The binder covered a patch near the N-terminus of a peptidase S24/S26A/S26B/S26C domain-containing protein from Eubacteriales. This surface comprised an extended loop, one face of the helix that follows it, and a neighbouring strand with the loop leading out of it.

The target sequence was: MNNKEIQLEDVIQIIKEKLNSGGTVTFTPHGTSMYPMLRNGEDVVVLKKPEGRLKYLDVALYRRSNGDFVLHRVVGFDKDGKYIFCGDNQFHKERGITDENIIGVVTAFYRKGKHYTDNSLSYRFYKSAWEYIKAPMRMLYSVHRMNKSIKIIKKR

The binder, a nanobody, started as: DVQLVESGGGLVQPGGSLRLSCAASGRTSDIYLMGWFRQAPGKAREFVVAILSNGKTYDAVSLEGRFTISRDNAKNTVYLQINSLRPEDTAVYYCASRTNIRARARITEGLFDYWGQGTLVTVSS

Here is the predicted structure of the unmutated complex.
């Protein structure tokens, strides 16, 4: 293991302690799953401890049952009230996430140095466009995967 | 904003020891990582040691454990203990800090937001 590499596991308790004390944490996520909202390794989110249930289109840091840490968007709720999450740059929905999995909720972010909150008009438009843009793309993705699976079967 | 002030540099003999201090002021509650770099004459600035606010430390493998970082949270101060000093340890030593947590990061010069002005350590025969 390279002694010069900091993993999220190394800092997770720092995050939890700060949030549990009523404070905030600034955090730069790794990966491209929240593009275009967040650029890999460059943009900053502000996390707070959730005040109750997360709402549709909230972005949250949560821990999967396998121990992975994920920063994704609430895109729905299942019949048991569990959260359904999806990254802004992804199509696969993740189900079965509960309040106990949630570490923090994004209340603000900095993209290219500019500050955004839920009151920012551009961000409100971005979130509103999610349903009208992402849903059709998600449908096309599902059809593409079904056609790919059919082609693989026919090639046997 | 964070201000960092190093102290404790000076002239020492080979085989000696020195303790450097870095006092942080300003928005110190947001600091999650502090560290030490050094720059020898004519060379690039290189990583020495770093410490997370929870006490976990990182060091450059090439320094063979001669450099130890510690912190005093009450004083917002980190220390660099340098043992078994060698002439090649002659450098300006810089304190640095970071406030924004990255999900994963390699410790490089570019990781740190705020820097001190440096303190000179000279090791002579």

Numbering runs sequentially along each chain, not by an antibody scheme. All structures and outcomes here were computed, not measured, so every statement about binding is a prediction.

In the starting model, the binder's CDR1 and CDR2 lay against the target's helix around D10, V11, I14 and K18. CDR3 made backbone hydrogen bonds to target T26 and T28 on one side, and to target K4 and I6 on the other.

The first variant was A105L in CDR3, where the alanine made a backbone hydrogen bond with target I6. With A105L in place, predicted binding fell below that of the starting design, which was kept. The leucine preserved the bond and added packing against target H30, so the contacts do not explain the drop.

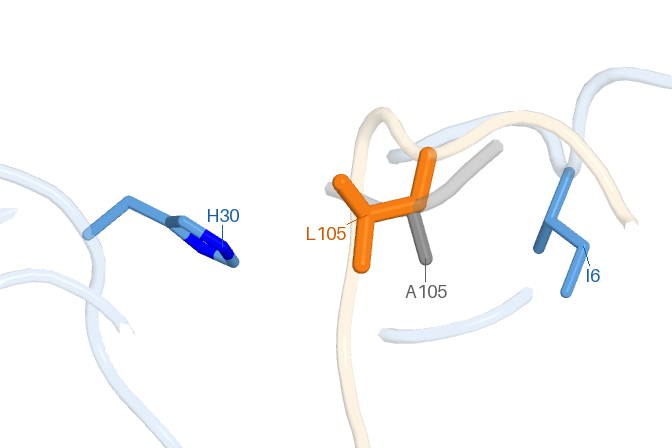
A105L beside target I6 and H30, with the old side chain in gray, the new one in orange and target residues in blue. Throughout, dashed lines are the polar contacts of just the one model drawn; the text goes by what most predictions agree on, which may be fewer bonds.

D59K reversed the charge of a CDR2 residue that only grazed target N3 and K4. The predicted affinity came out about even with the starting design. The lysine found no lasting contact, suggesting that this position was too peripheral for its charge to matter much.

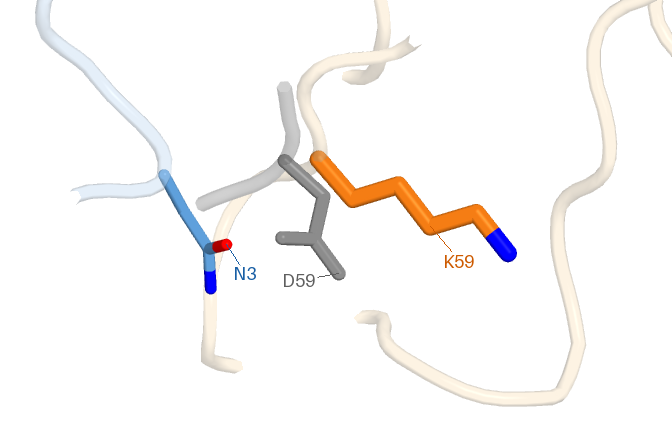
D59K with target N3.

A105I put a beta-branched side chain on the residue whose backbone paired with target I6. Here, modelled binding was essentially unaffected. Isoleucine kept the backbone bond and added nothing. Since it is the same size as leucine, bulk alone was unlikely to have caused the earlier loss.

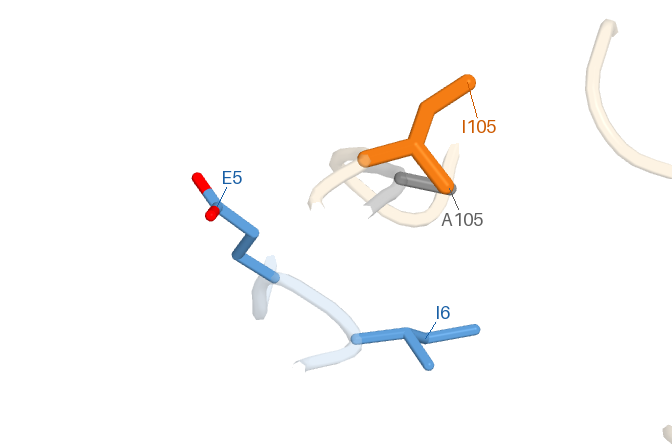
A105I with target E5 and I6.

Y58V replaced a CDR2 tyrosine that lay against target I6 and hydrogen-bonded to target D10. Predicted engagement of the target was comparable to that of the starting design. The valine touched target K4 instead, while binder Y32 and L52 lost contact with target V11. Binder N54 traded its bond to the backbone of target D10 for one to the side chain, perhaps compensating for the missing hydroxyl.

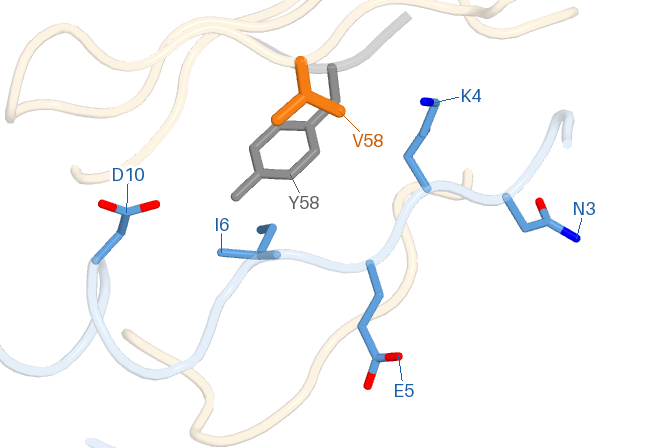
Y58V with target N3, K4, E5, I6 and D10.

A103Y placed a ring on a CDR3 residue that had a backbone hydrogen bond with target T28. With this mutation, computed binding stayed about level. The tyrosine packed against target L8, F27 and H30, and binder L52 reached target I14, but the backbone bond disappeared, as did the packing of binder R104 on target H30. Gains and losses probably cancelled.

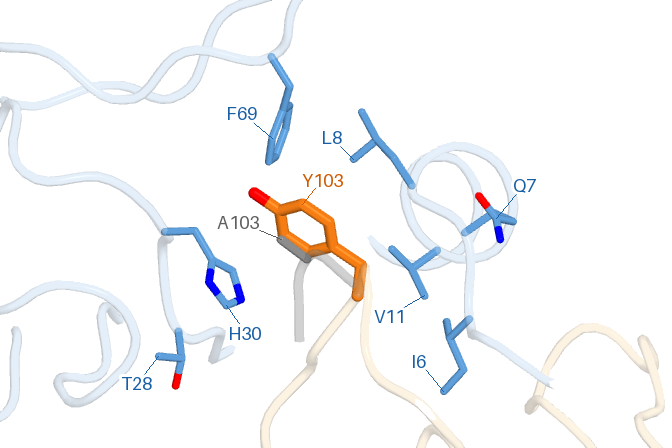
A103Y with target residues including L8, T28 and H30, the old binder overlaid on the new pose.

A105V changed the alanine paired with target I6 to a smaller branched residue. The predicted affinity again came out roughly even. The backbone bond persisted, binder L52 picked up target I14, and binder R104 stopped packing on target H30. Position 105 seemed to contribute mainly through its backbone, with no replacement beating alanine.

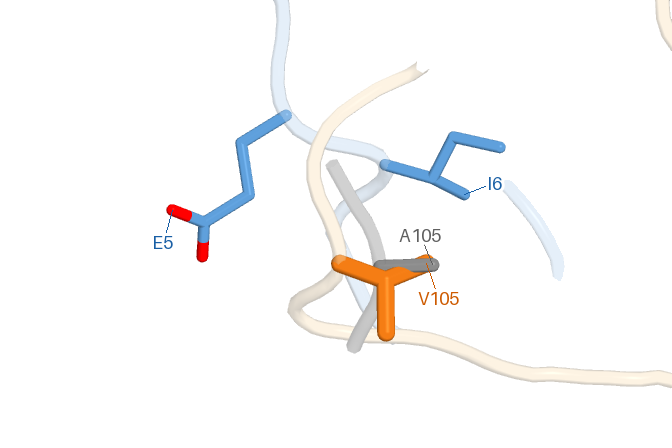
A105V with target E5 and I6.

I107S altered a CDR3 residue that made a backbone hydrogen bond with target K4 and packed against both K4 and I6. Predicted binding suffered badly, and the variant could not be placed on the target with confidence. There were thus no reliable new contacts to read, but serine plausibly offered too little nonpolar surface to cover target I6 and the aliphatic stem of K4.

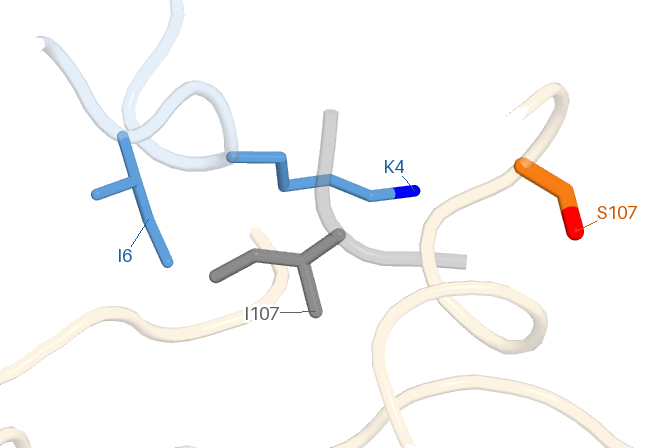
I107S with target K4 and I6, the variant overlaid on the earlier design's pose.

L52R introduced a charge in CDR2, where the leucine rested on target D10 and V11. Modelled engagement was sharply reduced, and again no trustworthy pose emerged. Although arginine might seem a natural partner for target D10, it would probably have had to bury a long, charged side chain against the hydrophobic face of the helix.

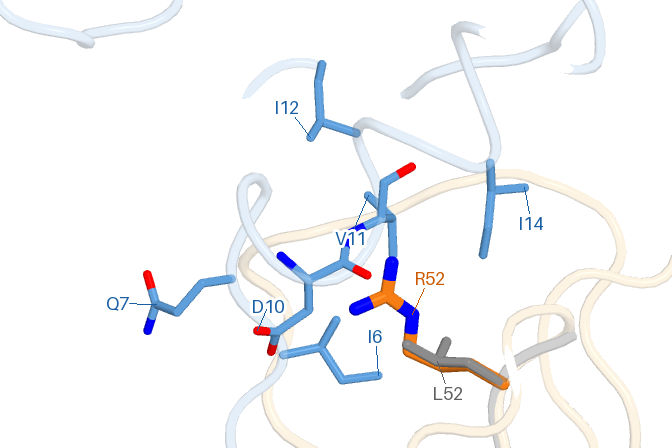
L52R with target residues including D10, V11 and I14, the variant overlaid on the earlier design's pose.

R102A trimmed a CDR3 arginine that lay on target T28 and hydrogen-bonded to the backbone of target G41. With R102A in place, predicted binding held about level, and the starting design remained the best design so far. The alanine only brushed target I6 and T26. The arginine's contacts apparently brought little net benefit, perhaps because ordering and desolvating such a flexible side chain is costly.

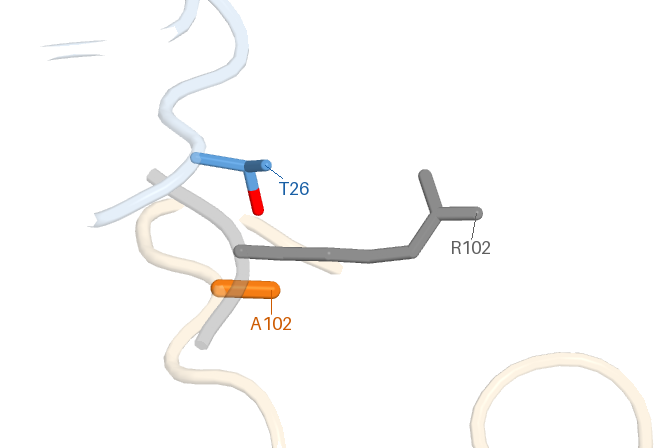
R102A with target T26, the old binder overlaid on the new pose.

R98V changed a CDR3 arginine that made only glancing contact with target T28. The predicted affinity came out ahead, and this variant became the best design so far. The valine had no persistent target contact, but its neighbour, binder T99, gained a backbone hydrogen bond to target T26. The benefit was therefore probably indirect: valine favors an extended backbone and may have settled the loop against the target strand.

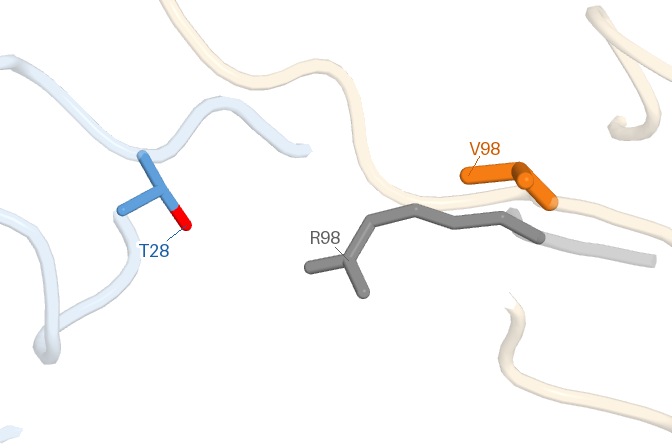
R98V with target T28.

I101T was made on the R98V design, in which this CDR3 isoleucine packed against target I15, V25 and F27 and formed backbone hydrogen bonds with target T26 and T28. Modelled binding weakened. Threonine kept those bonds and added one to the backbone of target T26, but gave up the hydrophobic packing. Binder Y32 shifted from target V11 to I6 and I14, while binder L33 and L52 lost target I6 and V11, respectively. A hydrogen bond seemed a poor exchange for filling a nonpolar pocket.

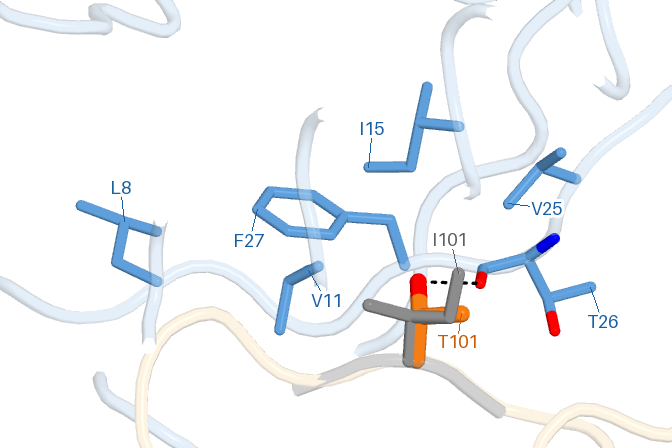
I101T with target residues including I15, V25, T26 and F27.

N100D altered a CDR3 asparagine that hydrogen-bonded to target T26, T28 and the backbone of F27, and packed on target T26 and V44. Predicted engagement was reduced relative to the R98V design. The aspartate held no stable contact and the pose shifted. Binder S29 and D30 let go of target K18, and binder L33 of target I6, while binder Y32 reached target I6 and I14 and binder I101 also met I14. Aspartate has asparagine's shape, but its side chain is charged and cannot donate a hydrogen bond, which likely undid the network.

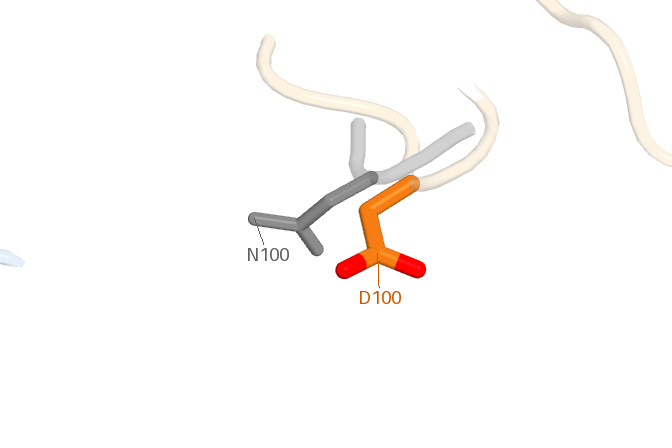
N100D, with the old binder overlaid on the new pose and no target residue close enough to be drawn.

Y32S removed a CDR1 ring that packed against target V11. With serine there, predicted binding fell far below that of the best design so far. The serine made no lasting contact, and the binder lost the links from S29 to target K18, from L33 to target I6 and, by salt bridge, from K56 to target D10. Binder A103 and R104 gained packing on target L8, and R104 a backbone bond with target I6, without making up the deficit. The tyrosine may have braced the surrounding loops as well as covering the helix.

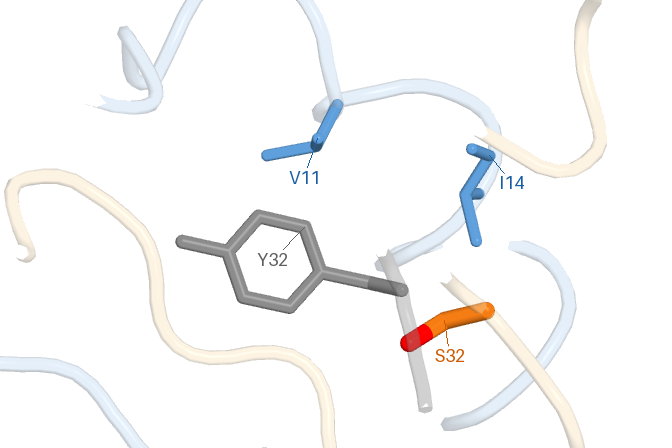
Y32S with target V11 and I14.

R102P replaced the arginine that contacted target T28 and G41. The computed affinity came out behind the R98V design. Proline only skimmed target F27 and T28, and although binder I101 picked up target V11, binder N100 lost its hold on target T26 and binder L33 lost target I6. Because alanine had been tolerated, albeit before R98V, the likely cause was proline's constraint on the backbone rather than the missing arginine.

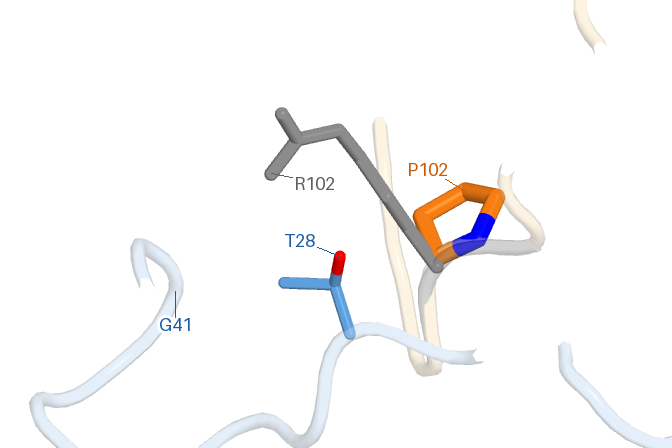
R102P with target T28 and G41.

R102Y put an aromatic residue in place of the same arginine, against target T28 and near G41. Predicted binding improved, and the design carrying R98V and R102Y became the best design so far. Tyrosine kept the packing on target T28 without the bond to G41. The contacts alone do not account for the gain, though a fairly rigid ring may cover the threonine at less cost than arginine does.

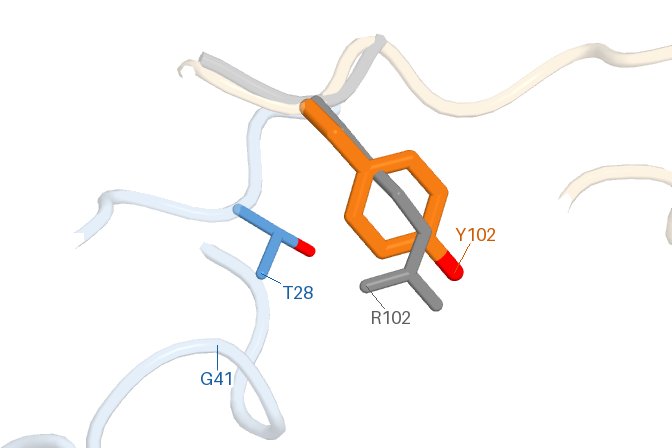
R102Y with target T28 and G41.

I101F, made on that double mutant, enlarged the residue lying against target I15, V25 and F27 and backbone-bonded to target T26 and T28. Modelled engagement improved, and the mutation was kept. Phenylalanine retained all those contacts and also reached target V11 and I14, while binder I107 gained a backbone hydrogen bond to target N2. Together with the threonine result, this suggested that the pocket between helix and strand rewards fuller hydrophobic packing.

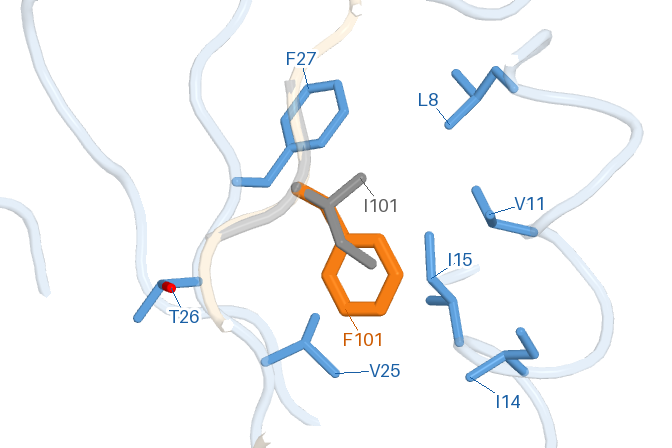
I101F with target residues including V11, I14, I15, V25 and F27.

The best design overall carried R98V, I101F and R102Y, all in CDR3. It was predicted to bind far better than the starting design, with a confidently modelled interface.

Its sequence was: DVQLVESGGGLVQPGGSLRLSCAASGRTSDIYLMGWFRQAPGKAREFVVAILSNGKTYDAVSLEGRFTISRDNAKNTVYLQINSLRPEDTAVYYCASVTNFYARARITEGLFDYWGQGTLVTVSS

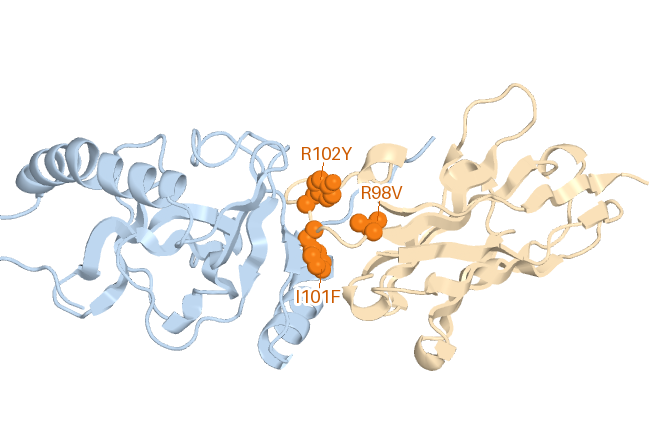
The whole final complex, with the target in pale blue, the binder in pale orange and the side chains that differ from the start as orange spheres.

For this target, the predictions favored a large hydrophobic side chain at binder position 101, filling the pocket formed by target V11, I14, I15, V25 and F27 while its backbone paired with target T26 and T28. Around it they favored a neutral amide at binder 100 to hydrogen-bond along the strand, tyrosine at 102 over target T28, and valine rather than arginine at 98. Binder Y32 and L52 against target V11, and binder I107 against target K4 and I6, appeared to need their nonpolar bulk, although each was tested with only one replacement. Binder positions 58, 59 and 103 tolerated the changes tried without gaining from them, and alanine sufficed at 105. The changes to avoid, on these predictions, were small polar residues at binder 32, 101 or 107, arginine at 52, aspartate at 100, proline at 102 and leucine at 105.